Q: The target is a DUF960 domain-containing protein from Vagococcus, possibly just one domain of it: MFDRQNQYYVTKGVQEAVPYQLQYFCWQLILQRAKENDPTMDYLQIIEFDVDTEHELLTIVHRQEKPEVKQIYHLHLFEEYRSLSVKKIWAIDDGQAQTMLLPEEY

The starting binder is a nanobody: EVQLLESGGGEVQPGGSLRLSCAASGFTFSDYRMSWYRQAPGKQREWVSTISRGGIADYAESVKGRFTISRDNAKNTLYLQMSSLRAEDTAVYYCAAFFLDLGTRERSNYWGQGTLVTVKP

This is the structural model for those sequences.
Amino acid sequence: MFDRQNQYYVTKGVQEAVPYQLQYFCWQLILQRAKENDPTMDYLQIIEFDVDTEHELLTIVHRQEKPEVKQIYHLHLFEEYRSLSVKKIWAIDDGQAQTMLLPEEY
Amino acid sequence: EVQLLESGGGEVQPGGSLRLSCAASGFTFSDYRMSWYRQAPGKQREWVSTISRGGIADYAESVKGRFTISRDNAKNTLYLQMSSLRAEDTAVYYCAAFFLDLGTRERSNYWGQGTLVTVKP
């Protein structure tokens, strides 16, 4: 599941709404969870963003629902991240490909 | 019994157009993400396009601007309109259906038998 040797895709919606550097960071979080051989890895990975421009903070919650696992990251809101325009993205493993998408694109 | 039956393949000159259809039965079509894949002789199968349950489309870079995916949930049919066809588009085209049950996390994947598209040099 989320095997590095499989095909990885990012939808047009994610390409437009999430800066590439942040897409890459999110993939690394997902791949790291998969690499740790977590027997509880969910086919649906959820990443949520909270942008605080006043304090220049980006909070990322990387979670899954089955079973529930959550990791929270507090990052500086780098200039290249300011074009982020969505609060949630998904990554799914459909058995053929791994796709990063907006929930409405499912 | 689940079936995905592709049709509309054939021979066409470079720059020509074809419309592929995929008739689906045996499952709730509107619940599934639907995709086209293709496989040229001697090559691995490659993703072409996917359309979400709600009709949001995405494409491989090699076909963007030339191919249009669409679905008719009332007719349980997936389409691929292909235009500006090139020799490298020659392949067997497969319809695929994917469902992830958000409650149980069970996955379902179904594949058609394919329809051949040949773009003559």

How does it sit on the target?

A: All structures and binding outcomes here are computed, not measured. Numbering runs sequentially along each chain, not by an antibody scheme. In the binder's CDR3 loop, Arg105 forms salt bridges with target Asp42 and Glu65, and Arg107 with target Asp93. Binder Leu100 and Leu102 lie against aromatic rings, while CDR1 and CDR2 gather around target Glu105 and Tyr106. This design is our first baseline.

Q: In the model, do R33M and L100V tighten or loosen the complex?

A: They loosen it greatly. In the baseline, binder Arg33 hydrogen-bonds to the backbone of target Glu105, and binder Leu100 rests on target Tyr43. Methionine cannot replace that bond and valine has less reach, but the mutant has no reliable pose, and either swap could be responsible.

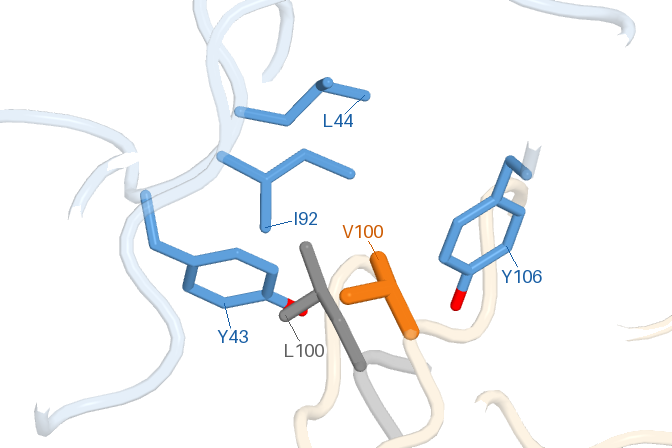
L100V near target Tyr43 and Tyr106, with the old side chain gray, the new one orange and target residues blue. Each close-up shows one of several predicted models, with close polar atoms joined by dashes; the text follows the consensus of the predictions, so the two can differ.

Q: Good or bad for predicted binding: R105I?

A: Very bad. Binder Arg105 pairs with target Asp42 and Glu65, and with isoleucine the nanobody cannot be placed reliably. This baseline probably depends on a positive charge beside those acids.

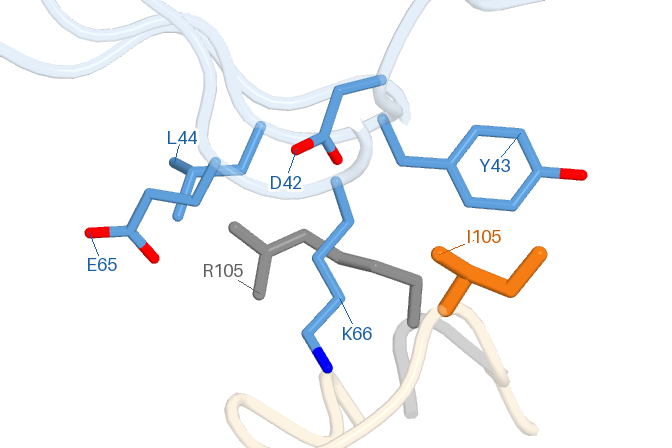
R105I, overlaid on the baseline pose, near target Asp42 and Glu65.

Q: Do S52F and L100F damage predicted binding?

A: They do, severely. Binder Ser52 sits against target Glu105, and binder Leu100 against target Tyr43. Either new ring may crowd its site, though no dependable pose shows this.

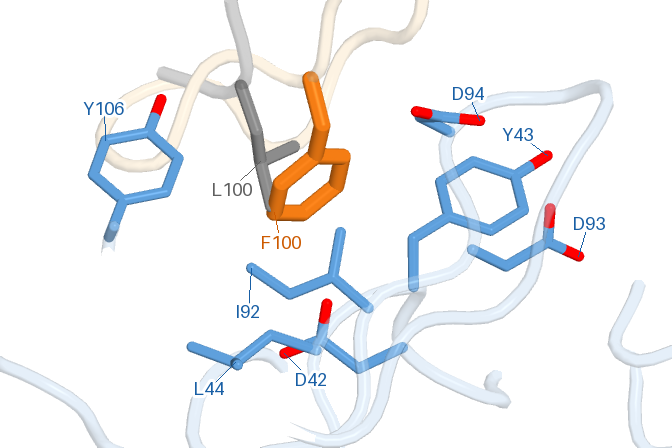
L100F near target Tyr43, Leu44 and Tyr106.

Q: Does R107L tighten or loosen the modelled complex?

A: It loosens it sharply, leaving the docking uncertain. Binder Arg107 holds target Asp93 through both a salt bridge and a hydrogen bond to its backbone. Leucine's side chain offers neither, which likely explains the loss.

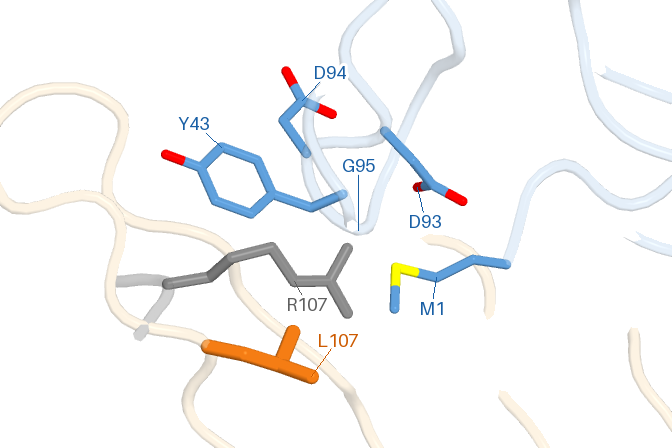
R107L near target Tyr43, Asp93 and Asp94.

Q: Are F99R and R105G good or bad for predicted binding?

A: Very bad. Binder Phe99 only grazes target Tyr106, whereas glycine removes the salt bridges to target Asp42 and Glu65. Leaving those acids unpaired is the likelier cause, but the swaps come together and yield no trustworthy pose.

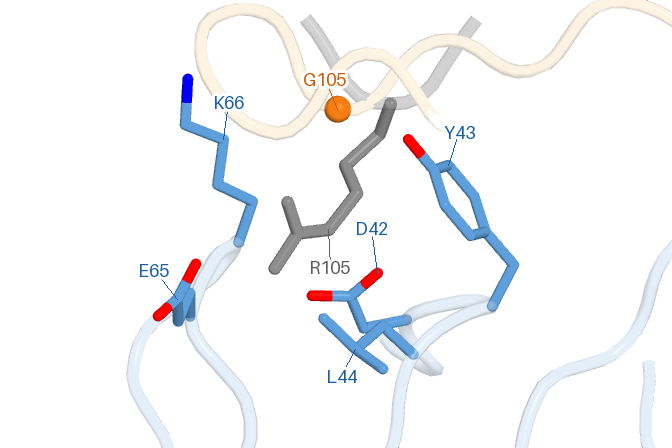
R105G near target Asp42, Glu65 and Lys66.

Q: Assess whether D58E with R105D damages binding.

A: It does; predicted binding suffers badly. Binder Asp58 hydrogen-bonds to the backbone of target Lys12, and the longer glutamate may misalign that bond. Aspartate at binder position 105 may also repel the target's acids. The uncertain structure settles neither idea.

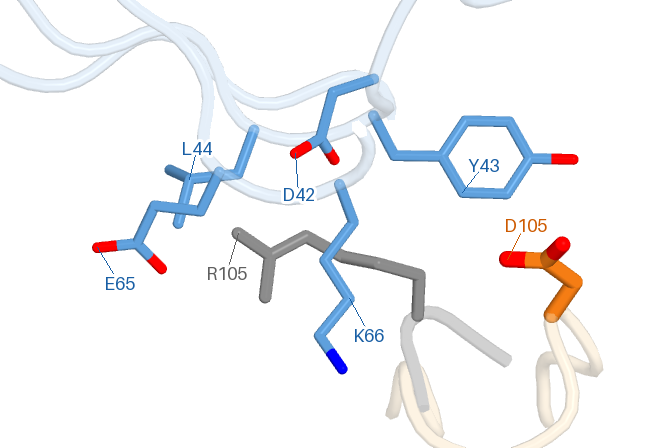
R105D, overlaid on the baseline pose, beside target Asp42 and Glu65.

Q: Is the modelled complex tighter or looser with R105W and R107N?

A: Far looser, with no clear docking. The two arginines supply salt bridges to target Asp42, Glu65 and Asp93, and neutral replacements presumably leave all three unpaired.

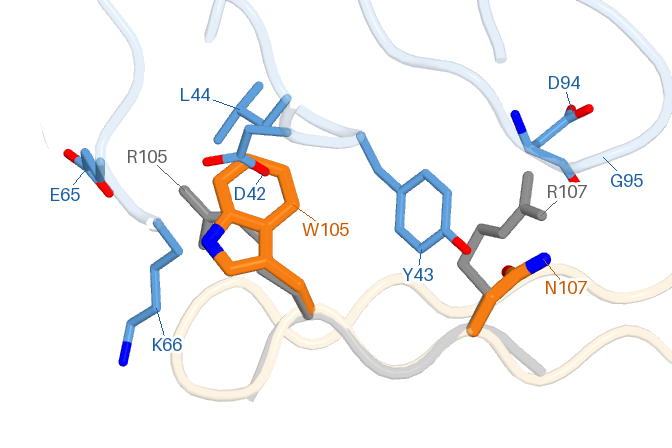
R105W and R107N, overlaid on the baseline pose, near target Asp42, Glu65 and Asp94.

Q: Good or bad for expected binding: I56L with R105L?

A: Very bad. Binder Ile56 leans on target Glu105, and leucine is chemically similar. Losing the charge beside target Asp42 and Glu65 seems more serious, though neither swap is isolated and the new contacts are unresolved.

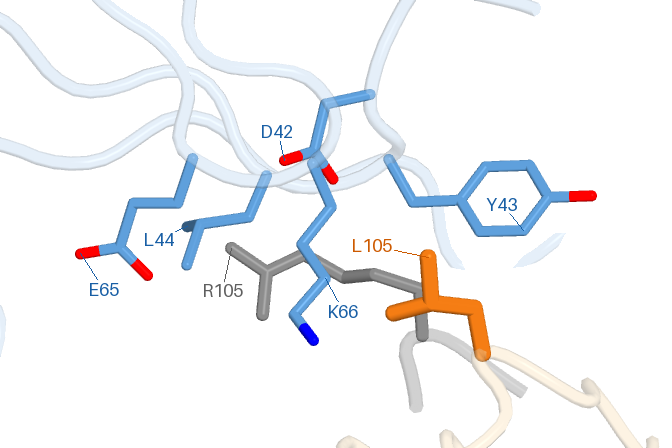
R105L, overlaid on the baseline pose, near target Asp42, Leu44 and Glu65.

Q: Does I56F damage binding?

A: It doesn't; predicted binding is about the same. Isoleucine touches target Glu105, and phenylalanine reaches target Glu104 as well. The site apparently has room for a ring but gains little from it, so the baseline stays.

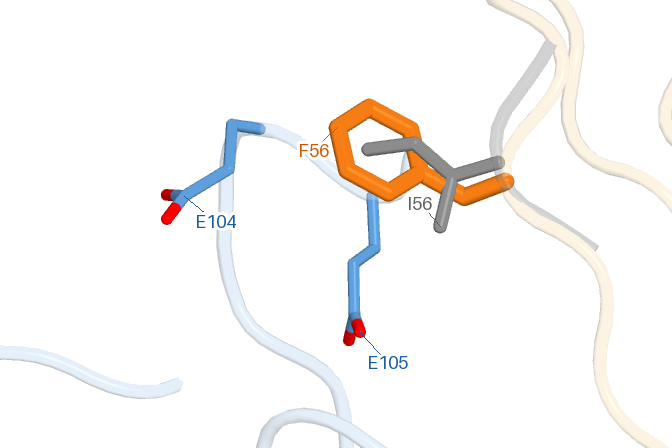
I56F beside target Glu104 and Glu105.

Q: Does R105Y tighten or loosen the computed complex?

A: It loosens it greatly, and no convincing pose emerges. Tyrosine offers bulk and a hydroxyl, but these seem unable to replace arginine's charge beside target Asp42 and Glu65.

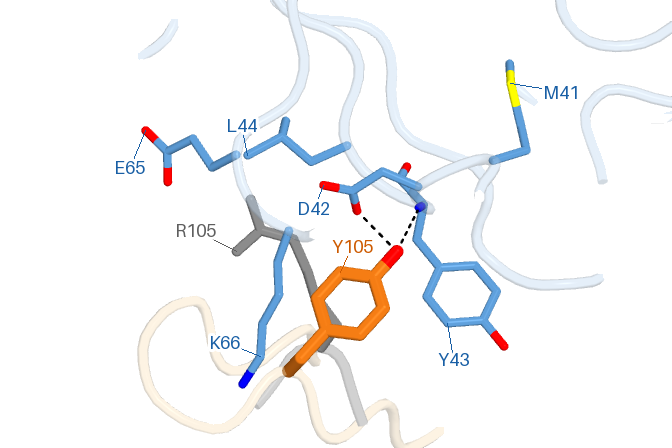
R105Y near target Asp42, Leu44 and Glu65.

Q: Are S52R and L100V good or bad for predicted binding?

A: Very bad. Arginine might pair with target Glu105, but may not fit where serine sits, and valine may fall short of target Tyr43. Both mutants containing L100V lack a reliable pose, though neither tests it alone.

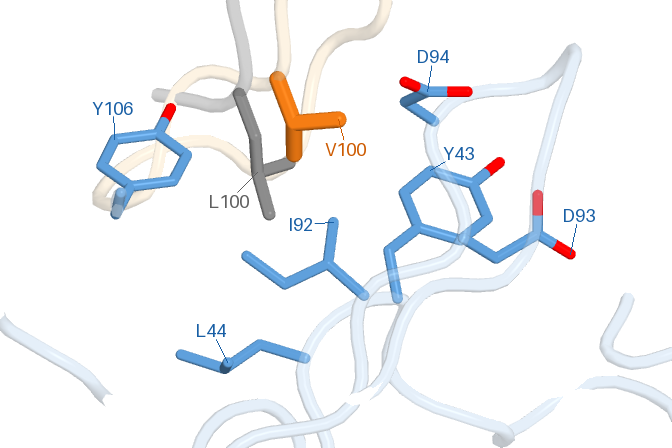
L100V near target Tyr43, Ile92 and Tyr106.

Q: Assess whether G54R with L102R damages binding.

A: It doesn't; predicted binding improves, and this mutant becomes the baseline. Binder Arg54 reaches target Glu104, where glycine has no steady contact. Binder Arg102 keeps leucine's contact with target Trp90, trades target Tyr106 for Leu44, and adds a salt bridge to target Glu65. Binder Arg105 meanwhile leaves target Leu44. Extra positive charge plausibly suits this acidic surface, but neither swap can take sole credit.

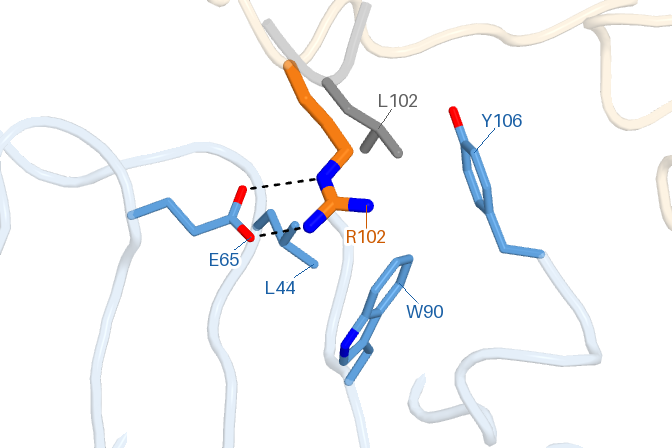
L102R among target Leu44, Glu65, Trp90 and Tyr106.

Q: In the model, does R102K tighten or loosen the complex?

A: It loosens it greatly. Lysine still touches target Trp90 but loses target Leu44 and the salt bridge to Glu65. Charge alone seems insufficient: arginine's length and flat guanidinium group may let it meet all three.

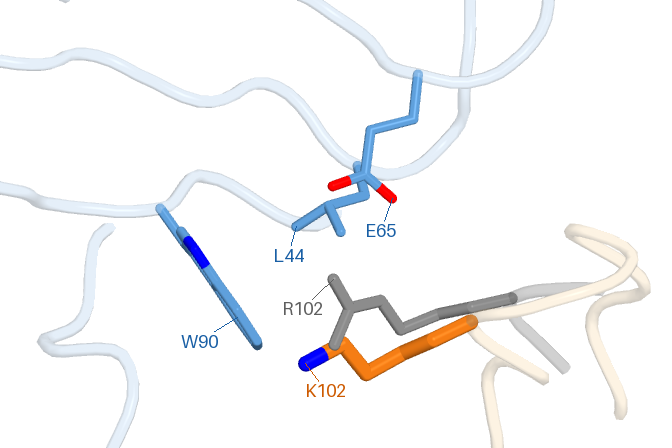
R102K near target Leu44, Glu65 and Trp90.

Q: Good or bad for predicted binding: I56H with L100N?

A: Very bad, with no dependable pose. In this baseline, binder Leu100 nestles against target Tyr43 and Leu44, a hydrophobic patch that probably disfavors polar asparagine. Replacing the isoleucine beside target Glu105 may also contribute.

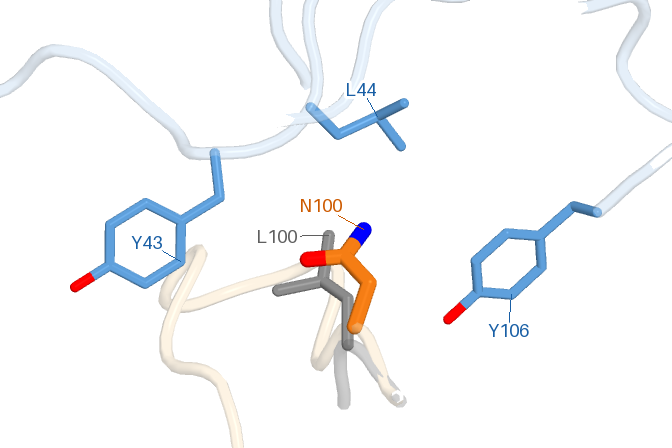
L100N, overlaid on the baseline pose, near target Tyr43, Leu44 and Tyr106.

Q: Do I56V and F98W damage binding?

A: They do; predicted binding suffers. The shorter valine nearly loses target Glu105. Tryptophan keeps phenylalanine's contacts with target Ile92, Asp93, Asp94 and Tyr106 and adds a hydrogen bond to the Asp94 backbone, but binder Arg107 no longer rests on that residue. The lost packing may outweigh the new bond.

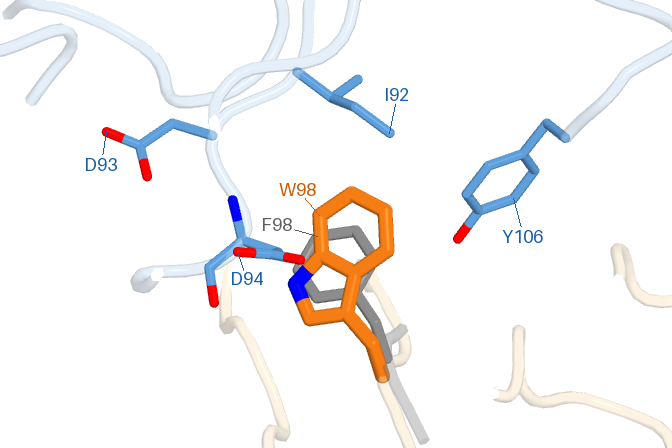
F98W near target Ile92, Asp93, Asp94 and Tyr106.

Q: Does L100W tighten or loosen the modelled complex?

A: It loosens it drastically. Leucine fits against target Tyr43 and Leu44 while its backbone hydrogen-bonds to target Tyr106. Tryptophan gives no clear docking, suggesting that it is too bulky for this spot.

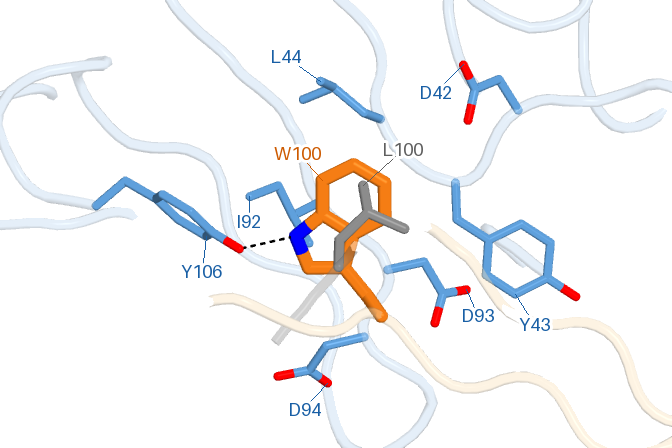
L100W near target Tyr43, Leu44 and Tyr106.

Q: Are I56F and R105G good or bad for predicted binding?

A: Good, and both swaps join the baseline. Binder Phe56 keeps the contact with target Glu105, and binder Arg33 gains one with target Ile92. Binder Gly105 gives up both salt bridges and only brushes target Tyr43 and Lys66. Binder Arg102 now pairs with target Glu65, which may be why binder Arg105 has become dispensable. The contacts don't clearly explain the gain or show which swap provides it.

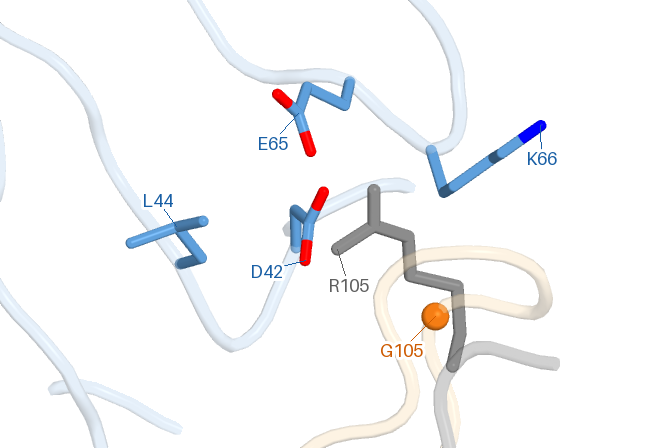
R105G near target Asp42, Leu44, Glu65 and Lys66.

Q: Assess whether R102L with R107I damages binding.

A: It does; predicted binding falls steeply and the pose becomes unreliable. These arginines form salt bridges with target Glu65 and Asp93, respectively. Hydrophobic replacements probably leave both acids without partners.

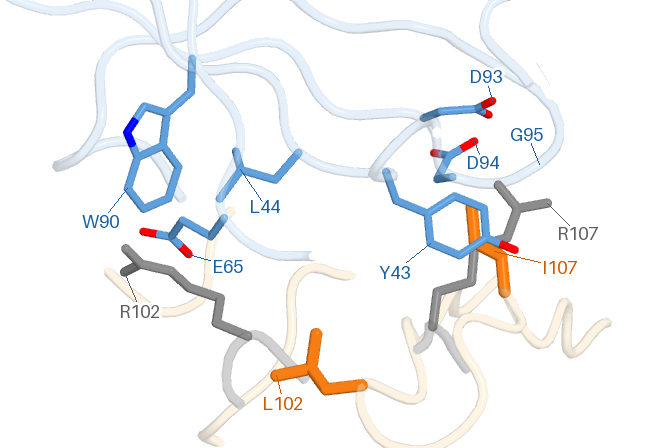
R102L and R107I, overlaid on the baseline pose, near target Glu65, Trp90 and Asp93.

Q: Does F99R tighten or loosen the modelled complex?

A: It tightens it, and the swap is kept. Binder position 99 only skims target Tyr106 with either side chain, so direct contact doesn't explain the gain. Neighboring binder Leu100 now packs against that tyrosine, suggesting an indirect effect on the loop.

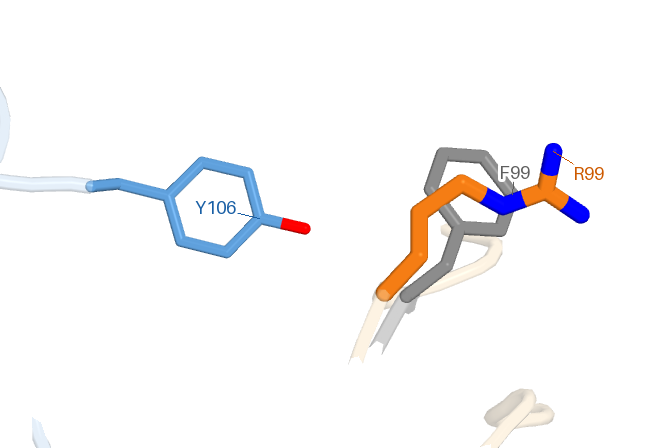
F99R near target Tyr106.

Q: Which design is best overall?

A: The one carrying G54R, I56F, F99R, L102R and R105G. It is predicted to bind far better than the start, with a confidently modelled interface. Its sequence is: EVQLLESGGGEVQPGGSLRLSCAASGFTFSDYRMSWYRQAPGKQREWVSTISRRGFADYAESVKGRFTISRDNAKNTLYLQMSSLRAEDTAVYYCAAFRLDRGTGERSNYWGQGTLVTVKP

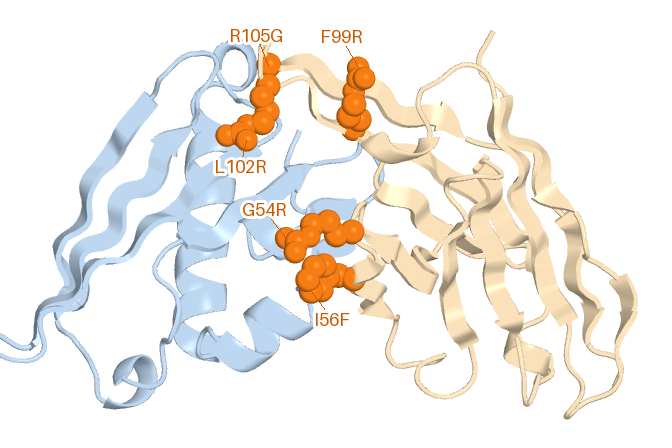
The whole final complex, with the target pale blue, the binder pale orange and side chains that differ from the start as orange spheres.

Q: What does this target want from a binder?

A: The predictions favor well-placed arginines around a snug hydrophobic center. Binder Arg107 pairs with target Asp93, and binder Arg102 pairs with target Glu65 while lying against target Leu44 and Trp90. Binder Leu100 suits target Tyr43, Leu44 and Tyr106, and binder Phe98 covers target Ile92 through Asp94. Around them, binder Arg33 and Asp58 hydrogen-bond to the target backbone, and binder position 56 accepts isoleucine or phenylalanine.

On the binder, the predictions argue against lysine at 102, leucine at 107 and tryptophan at 100. Other swaps at 100 and large residues at 52 also fare poorly, though only tested in pairs. Avoid leaving target Glu65 without an arginine partner: glycine at binder position 105 is favored only in designs that also carry binder Arg102.